# A nanobody against an Acinetobacter CdiI immunity protein

The starting design was a 116-residue nanobody that sat against helices, strands and loops of a CdiI family contact-dependent growth inhibition immunity protein from Acinetobacter. All structures and binding outcomes here were computed, and none was tested experimentally.

Target sequence: MKHVNVYFNSQYIEVTSWNDGGCWLLNLDFEPIKLSTNVKNKILGESIQIALNAGKNIPPENVKNILFSPELDSLMTERDKKLMAEFGYKSKKALFKHMRKVSITYINDTYKISPSHQDGLDYSFTGLSKADEIILPNDATDEELGQAVRLAYEKCTSIY

Starting binder sequence: EVQLVESGGGLVQPGRSLTLSCAASGFLVSTTPVGWYRQAPGKQRELVAAIVLGKAYYADSVKGRFTISRDNAKNSIYLQMNSLRPEDTALYYCAAAFSSIMKRYWGQGTQVTVSS

A model of the two together, with the target as the first chain:
């Protein structure tokens, strides 16, 4: 399986790659692709394909080493600081306030595009119902993939 | 509002046993990578035991002596410590790791002192 999270915010779209270790783990070797919020659907779809293809399988014994690494907290803090500096967010609260997440999983030769619910002013998002998911065949174009992700974006909810 | 509250620490003689407990709230111990760290004075915090994806892992210094377990009904994590040695003296922390946000949460710790 391959997995991507796309984070939408007021100033940017961020495409992130995730590794499969029996749970999804942020691919720290992949530089997230940052796009303008009005990027064309074809470019958004292309970016998602690049991020899906960057995903790796993590052996189970290595998952422990990643999740309990002494450097994890500083790496994640630095990631947030870079986004805030690049896009002009004055606080973490401002960074997260209008954020939406759309997940893309490539499984069984299909794309599963899932909207989410924001539970707090952090990266905490929960899945919505299965009925809100969009399924595309393996021959979907980049344009179709980008369009489906934007449709899923419109279904996202938040406690804010 | 993830919370982890350790208990069961104390002063024990070498060779004795002690069970540490960790009451968890705000998440399910059954589905979350969890572990125990310890920090001796002047030392860096080290992972001594973890459960990740249903498998238990141990530091070499505690293999065969310590056992991590969880009680899903009580939403609690345990560390059984047998054959305690003076070098096991440390502040012991319960931890949970959330891969979806790449973040860890810690308890306040419980002191274990192994001394004659």
């Amino acid at each position: 399986m391959k997995h991507v999270n796309v984070y939408f915010n007021s100033q940017y779209i961020e495409v992130t790659s995730w590794n499969d270790g029996g749970c999804w783990l942020l691919n720290l070797d992949f530089e997230p692709i940052k796009l303008s919020t009005n990027v064309k659907n074809k470019i958004l779809g292309e970016s998602i394909q690049i991020a899906l293809n960057a995903g790796k399988n993590i052996p189970p014994e290595n998952v422990k080493n990643i999740l309990f690494s002494p450097e994890l907290d500083s790496l994640m803090t630095e990631r947030d600081k870079k986004l805030m500096a690049e896009f002009g967010y004055k606080s973490k609260k401002a960074l997260f306030k209008h954020m939406r997440k759309v997940s893309i999983t490539y499984i069984n030769d299909t794309y599963k595009i899932s909207p989410s619910h924001q539970d707090g002013l952090d990266y905490s998002f929960t899945g919505l119902s299965k009925a809100d998911e969009i399924i595309l065949p393996n021959d979907a174009t980049d344009e179709e993939l980008g369009q489906a992700v934007r449709l899923a974006y419109e279904k996202c909810t938040s406690i804010y | 509002e993830v919370q982890l509250v350790e208990s069961g620490g104390g002063l024990v003689q070498p060779g004795r046993s002690l069970t540490l407990s960790c009451a968890a709230s705000g998440f399910l111990v059954s589905t979350t990578p969890v572990g125990w760290y310890r920090q001796a004075p002047g030392k860096q915090r080290e992972l001594v035991a973890a459960i990740v994806l249903g498998k238990a892992y141990y530091a070499d210094s505690v293999k065969g002596r310590f056992t991590i377990s969880r009680d899903n009904a009580k939403n609690s994590i345990y560390l059984q410590m047998n054959s305690l040695r003076p070098e096991d003296t440390a502040l012991y922390y319960c931890a949970a790791a959330f891969s979806s946000i790449m973040k860890r949460y810690w308890g306040q710790g419980t002191q274990v002192t192994v001394s004659s």

Numbering runs sequentially along each chain and follows no antibody scheme. The binder surrounded target F68 with P33 of CDR1, framework residues Y37 and L47, A50 and V52 of CDR2, and A97 and R104 of CDR3. CDR2 also reached target G22, V63 and K64. In CDR3, S99 hydrogen-bonded to the backbone of target W24, I101 rested against target Y123, and M102 lay on a hydrophobic patch formed by target L25, L26, L72 and M76.

## The surroundings of target F68

In the G35P variant, the predicted bond with the target was much weaker than in the starting design, which remained the running best. Binder G35 had only grazed target F68. Proline pressed against that ring, while binder V52 lost contact with target K64. Proline may have crowded the site or strained the binder's backbone.

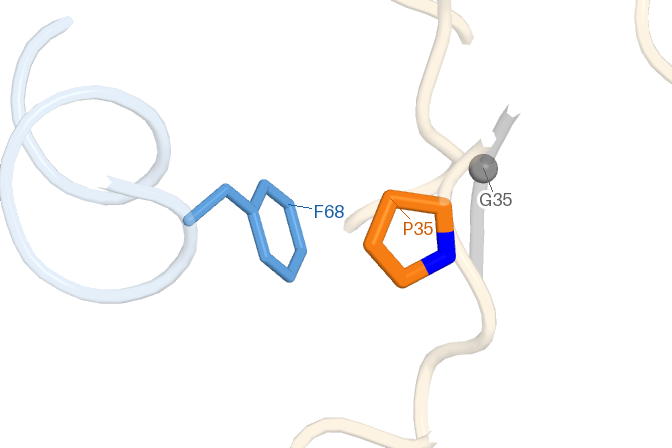
G35P beside target F68, with the old side chain in gray, the new one in orange and the target in blue. Throughout, dashed lines are the polar contacts of just the one model drawn; the discussion ignores those that don't recur across predictions.

With M102Y and R104H in place, the binder was predicted to underperform the running best. Tyrosine kept most of methionine's contacts but missed target L25. Histidine replaced arginine's salt bridge to target D73 with hydrogen bonding, and bonded to the target backbone at L67 instead of F68 and S69. Either replacement could have caused the decline.

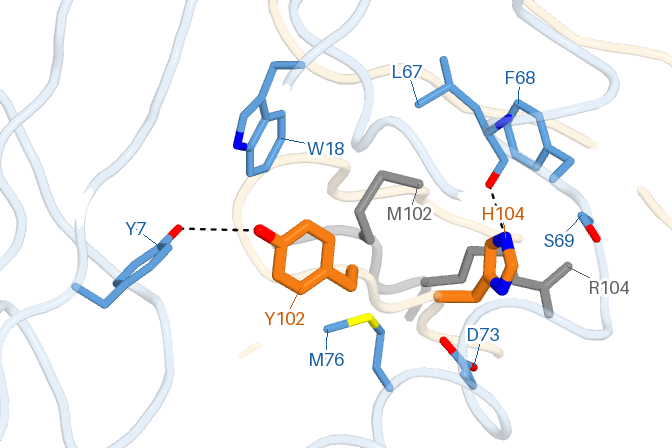
M102Y and R104H among target L67, F68, S69, D73 and M76.

The complex formed by the target and the binder bearing Y57F and R104E was predicted to be far looser than with the running best. No reliable pose emerged, so the new contacts were unknown. Y57F removed a hydroxyl from the ring lying against target K64. R104E put a negative charge where arginine had paired with target D73, making repulsion a plausible but unisolated cause.

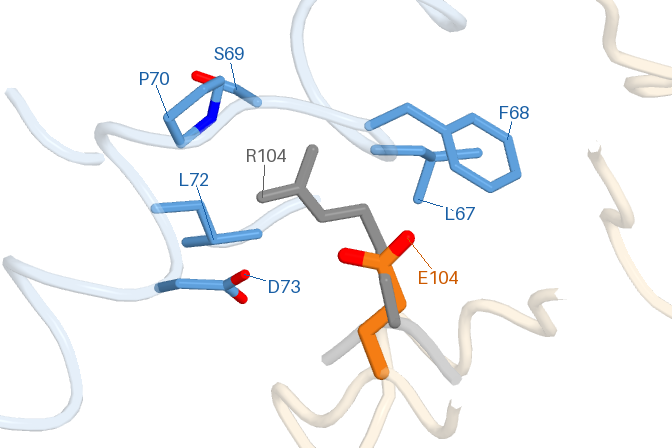
R104E with target L67, F68, S69, P70, L72 and D73.

The modeled grip of the variant carrying P33I and S99R was much looser than before, and its position on the target was uncertain. Both original residues had touched target L67. The larger side chains may not have fitted there, although their effects could not be separated.

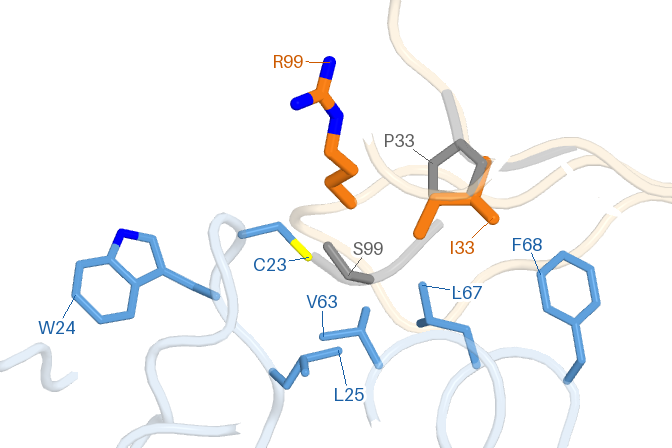
S99R and P33I, laid onto the earlier design's pose, with target C23, W24, L67 and F68.

In the variant with A50W and R104V, the computed bond with the target was much weaker than in the running best. Tryptophan reached target K64 as well as F68, but binder V52 and Y57 both lost K64. Valine still touched target F68, yet its side chain could supply neither arginine's hydrogen bonds nor its salt bridge. Both the added bulk and the lost polar contacts may have mattered.

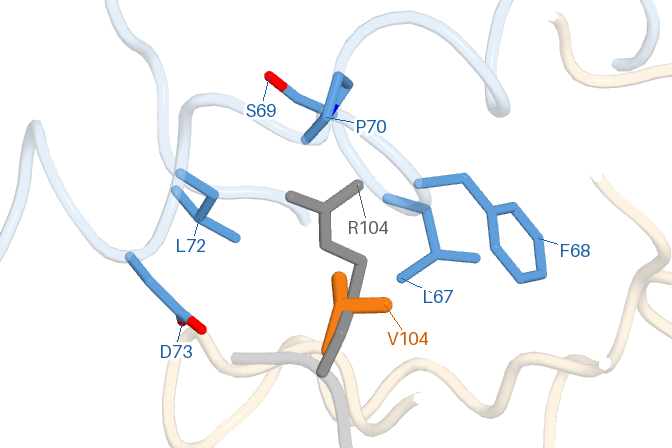
R104V with target L67, F68, S69, P70, L72 and D73.

## CDR3 between target Y123 and L67

With P33Y and I101M in place, the binder was expected to underperform the running best. Tyrosine added a contact with target C23, and methionine lay against target L25, L26, I66 and L72 instead of Y123. Meanwhile, binder S99 lost its hydrogen bond to target W24, and binder M102 lost target L25. The new packing apparently did not make up for the disturbance.

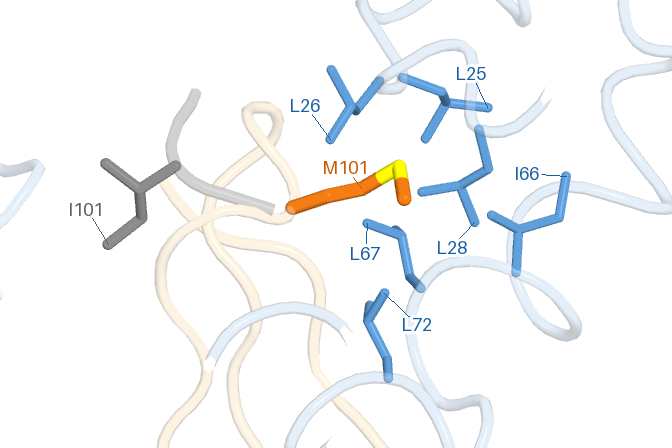
I101M, with the old binder laid onto the new pose, among target L25, L26, I66 and L72.

The complex with the binder bearing I101T was predicted to be tighter, and this variant became the running best. Threonine touched target Y123 as isoleucine had, so the contacts did not explain the gain. A smaller, more polar side chain may have better suited a partly exposed position.

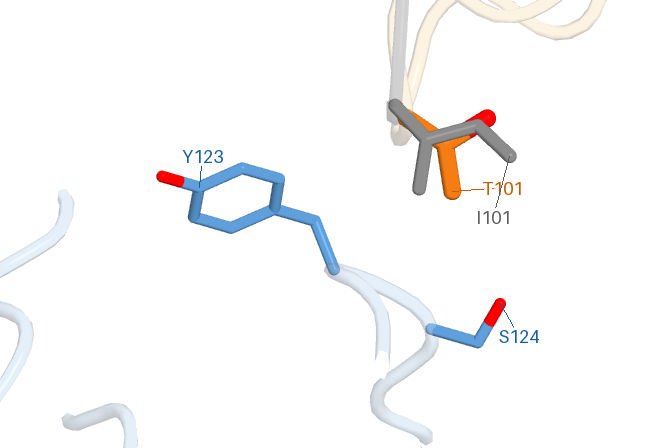
I101T beside target Y123 and S124.

The A97W variant's predicted grip on the target was far looser than before, and the replacement was dropped. Alanine had fitted against target L67 and F68, whereas tryptophan gave no dependable pose. A space that accepted a methyl group probably could not hold an indole ring.

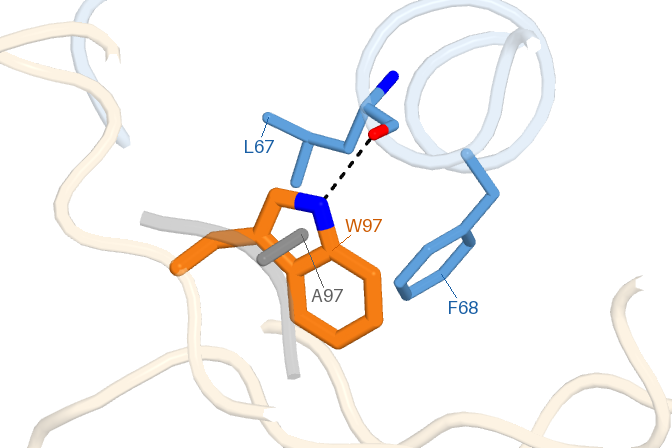
A97W with target L67 and F68.

## CDR2 at target G22

In the variant with L28A and L53V, the modeled bond with the target was stronger than in the running best, and both replacements were carried forward alongside I101T. Binder position 28 had no consistent target contact before or after, and valine kept leucine's contact with target G22. Elsewhere, binder Y57 gained a hydrogen bond to the backbone of target E61, and binder K103 formed a salt bridge with target D122. These indirect changes may have helped, but neither replacement could be credited alone.

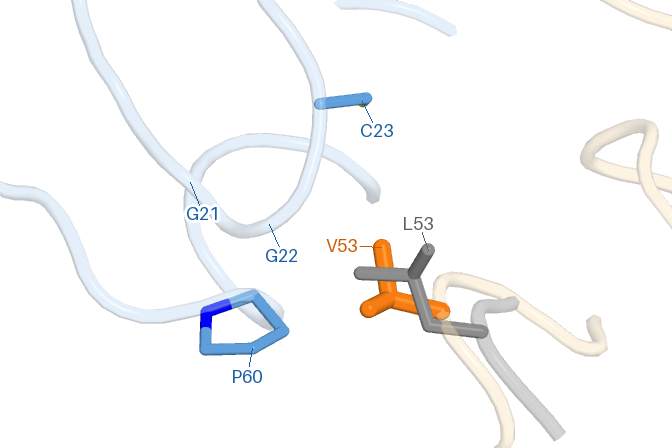
L53V with target G21, G22, C23 and P60.

## The target stretch from L67 to S69

With P33V and R104Q in place, the binder was predicted to outperform the running best, and both were kept. Valine preserved proline's contacts with target L67 and F68. Glutamine gave up the salt bridge to target D73 and the contact with L72, but held the hydrogen bond to the target backbone at S69 and added one at L67.

Target F68 also changed neighbors, gaining binder A95 while losing binder L47, A50 and the hydrogen bond from Y37. The two replacements' shares were unknown, but the salt bridge appeared dispensable in this setting.

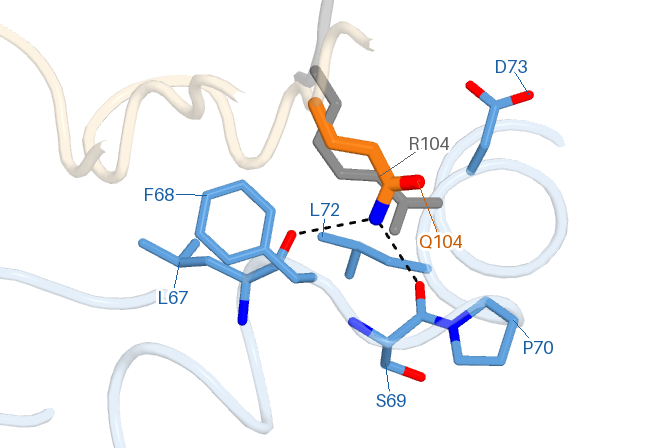
R104Q with target L67, F68, S69, P70, L72 and D73.

## Target K64 and the surface around W24

The complex with the binder bearing Y57A and S100P was predicted to be looser than with the running best. Tyrosine had lain against target E61 and K64, whereas alanine only brushed K64. Binder position 100 stayed at the fringe of target W18 and W24, but neighboring binder S99 lost target C23. The missing aromatic ring, a stiffer CDR3 or both could have been responsible.

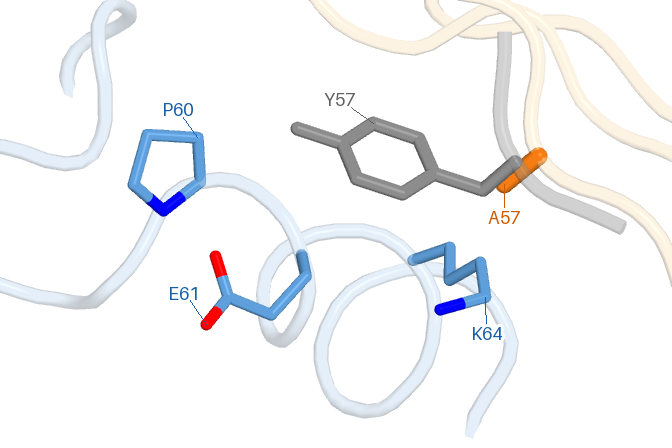
Y57A with target P60, E61 and K64.

The S99I variant's computed grip on the target was much looser than before. Isoleucine retained contact with target C23 but lost L67 and the hydrogen bond to the W24 backbone, and binder V53 came away from target G22. This lone replacement suggested that the site depended on serine's small size, its hydroxyl or both.

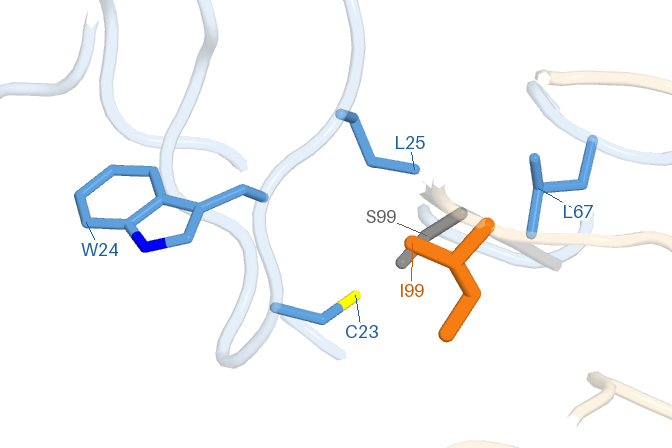
S99I with target C23, W24, L25 and L67.

In the variant with S100D and M102L, the predicted bond with the target was far weaker than in the running best. Aspartate, like serine, hardly reached target W18 and W24. Leucine kept target L26, L72 and M76 but missed L25 and L67, which the longer, more flexible methionine had covered. The shorter reach was a plausible cause, though the new charge could also have contributed.

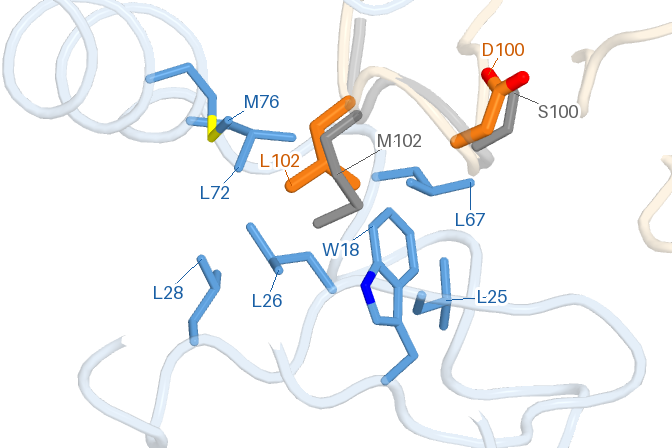
M102L and S100D with target W18, L25, L26, L67, L72 and M76.

## CDR1 against target L67 and F68

With V33A and K55R in place, the binder was expected to underperform the running best. Arginine reached target P60, where lysine had made no lasting contact. Alanine kept target F68 but fell short of L67, which binder M102 also lost. Thinner coverage of that leucine may have outweighed the new contact.

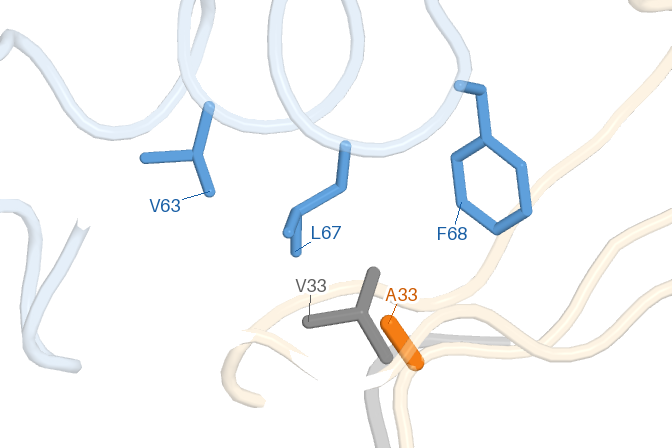
V33A with target V63, L67 and F68.

The complex with the binder bearing V33S was modeled as looser than with the running best. Serine touched target F68 alone, and binder M102 again lost target L67. Binder Y37 recovered its hydrogen bond to target F68, and binder L47 and A50 returned to that ring, without rescuing the design. This pointed to a need for enough nonpolar bulk at position 33 to reach target L67.

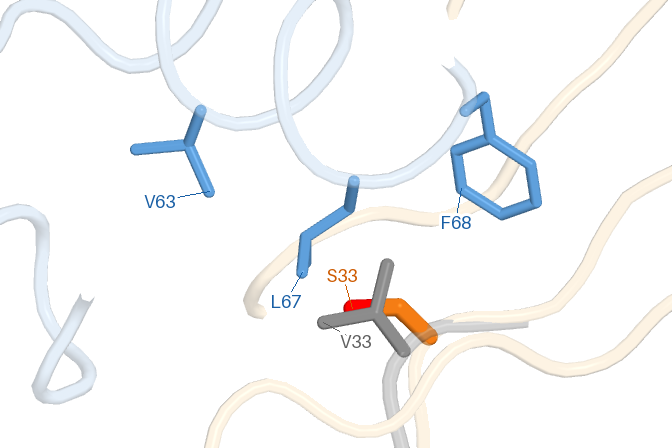
V33S with target V63, L67 and F68.

## The whole interface

The best design overall carried L28A, P33V, L53V, I101T and R104Q. It was predicted to bind far better than the starting design, and its interface was modeled with confidence.

Final binder sequence: EVQLVESGGGLVQPGRSLTLSCAASGFAVSTTVVGWYRQAPGKQRELVAAIVVGKAYYADSVKGRFTISRDNAKNSIYLQMNSLRPEDTALYYCAAAFSSTMKQYWGQGTQVTVSS

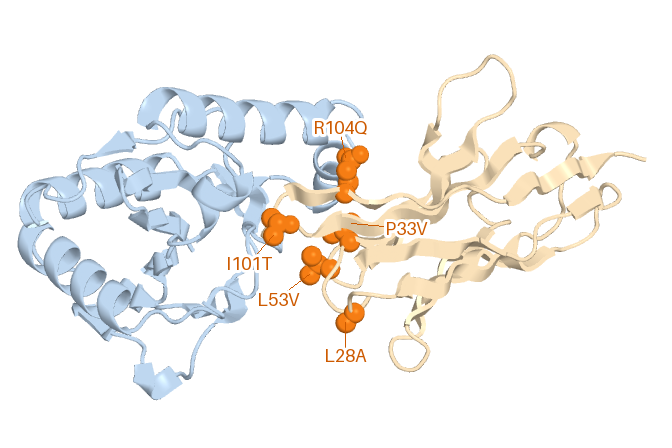
The final complex, with the target in pale blue, the binder in pale orange and the side chains that differ from the start as orange spheres.

The predictions favored compact nonpolar side chains against target L67 and F68, supplied by binder V33 and A97, with Y37, A95 and W106 also lining F68. They favored a long, flexible methionine at binder position 102 to span target L25, L26, L67, L72 and M76. The preferred polar anchors addressed the target's backbone: a small serine at 99 for W24, and glutamine at 104 for L67 and S69. Threonine was preferred over isoleucine at binder position 101, and an aromatic residue at 57 covered target E61 and K64. Support for the choices at 57, 102 and 104 was less direct, since it came only from paired replacements.

The predictions argued most clearly against proline at binder position 35, tryptophan at 97 and isoleucine at 99, and more moderately against shrinking position 33 to serine. With less certainty, they also disfavored an acidic or purely nonpolar side chain at 104.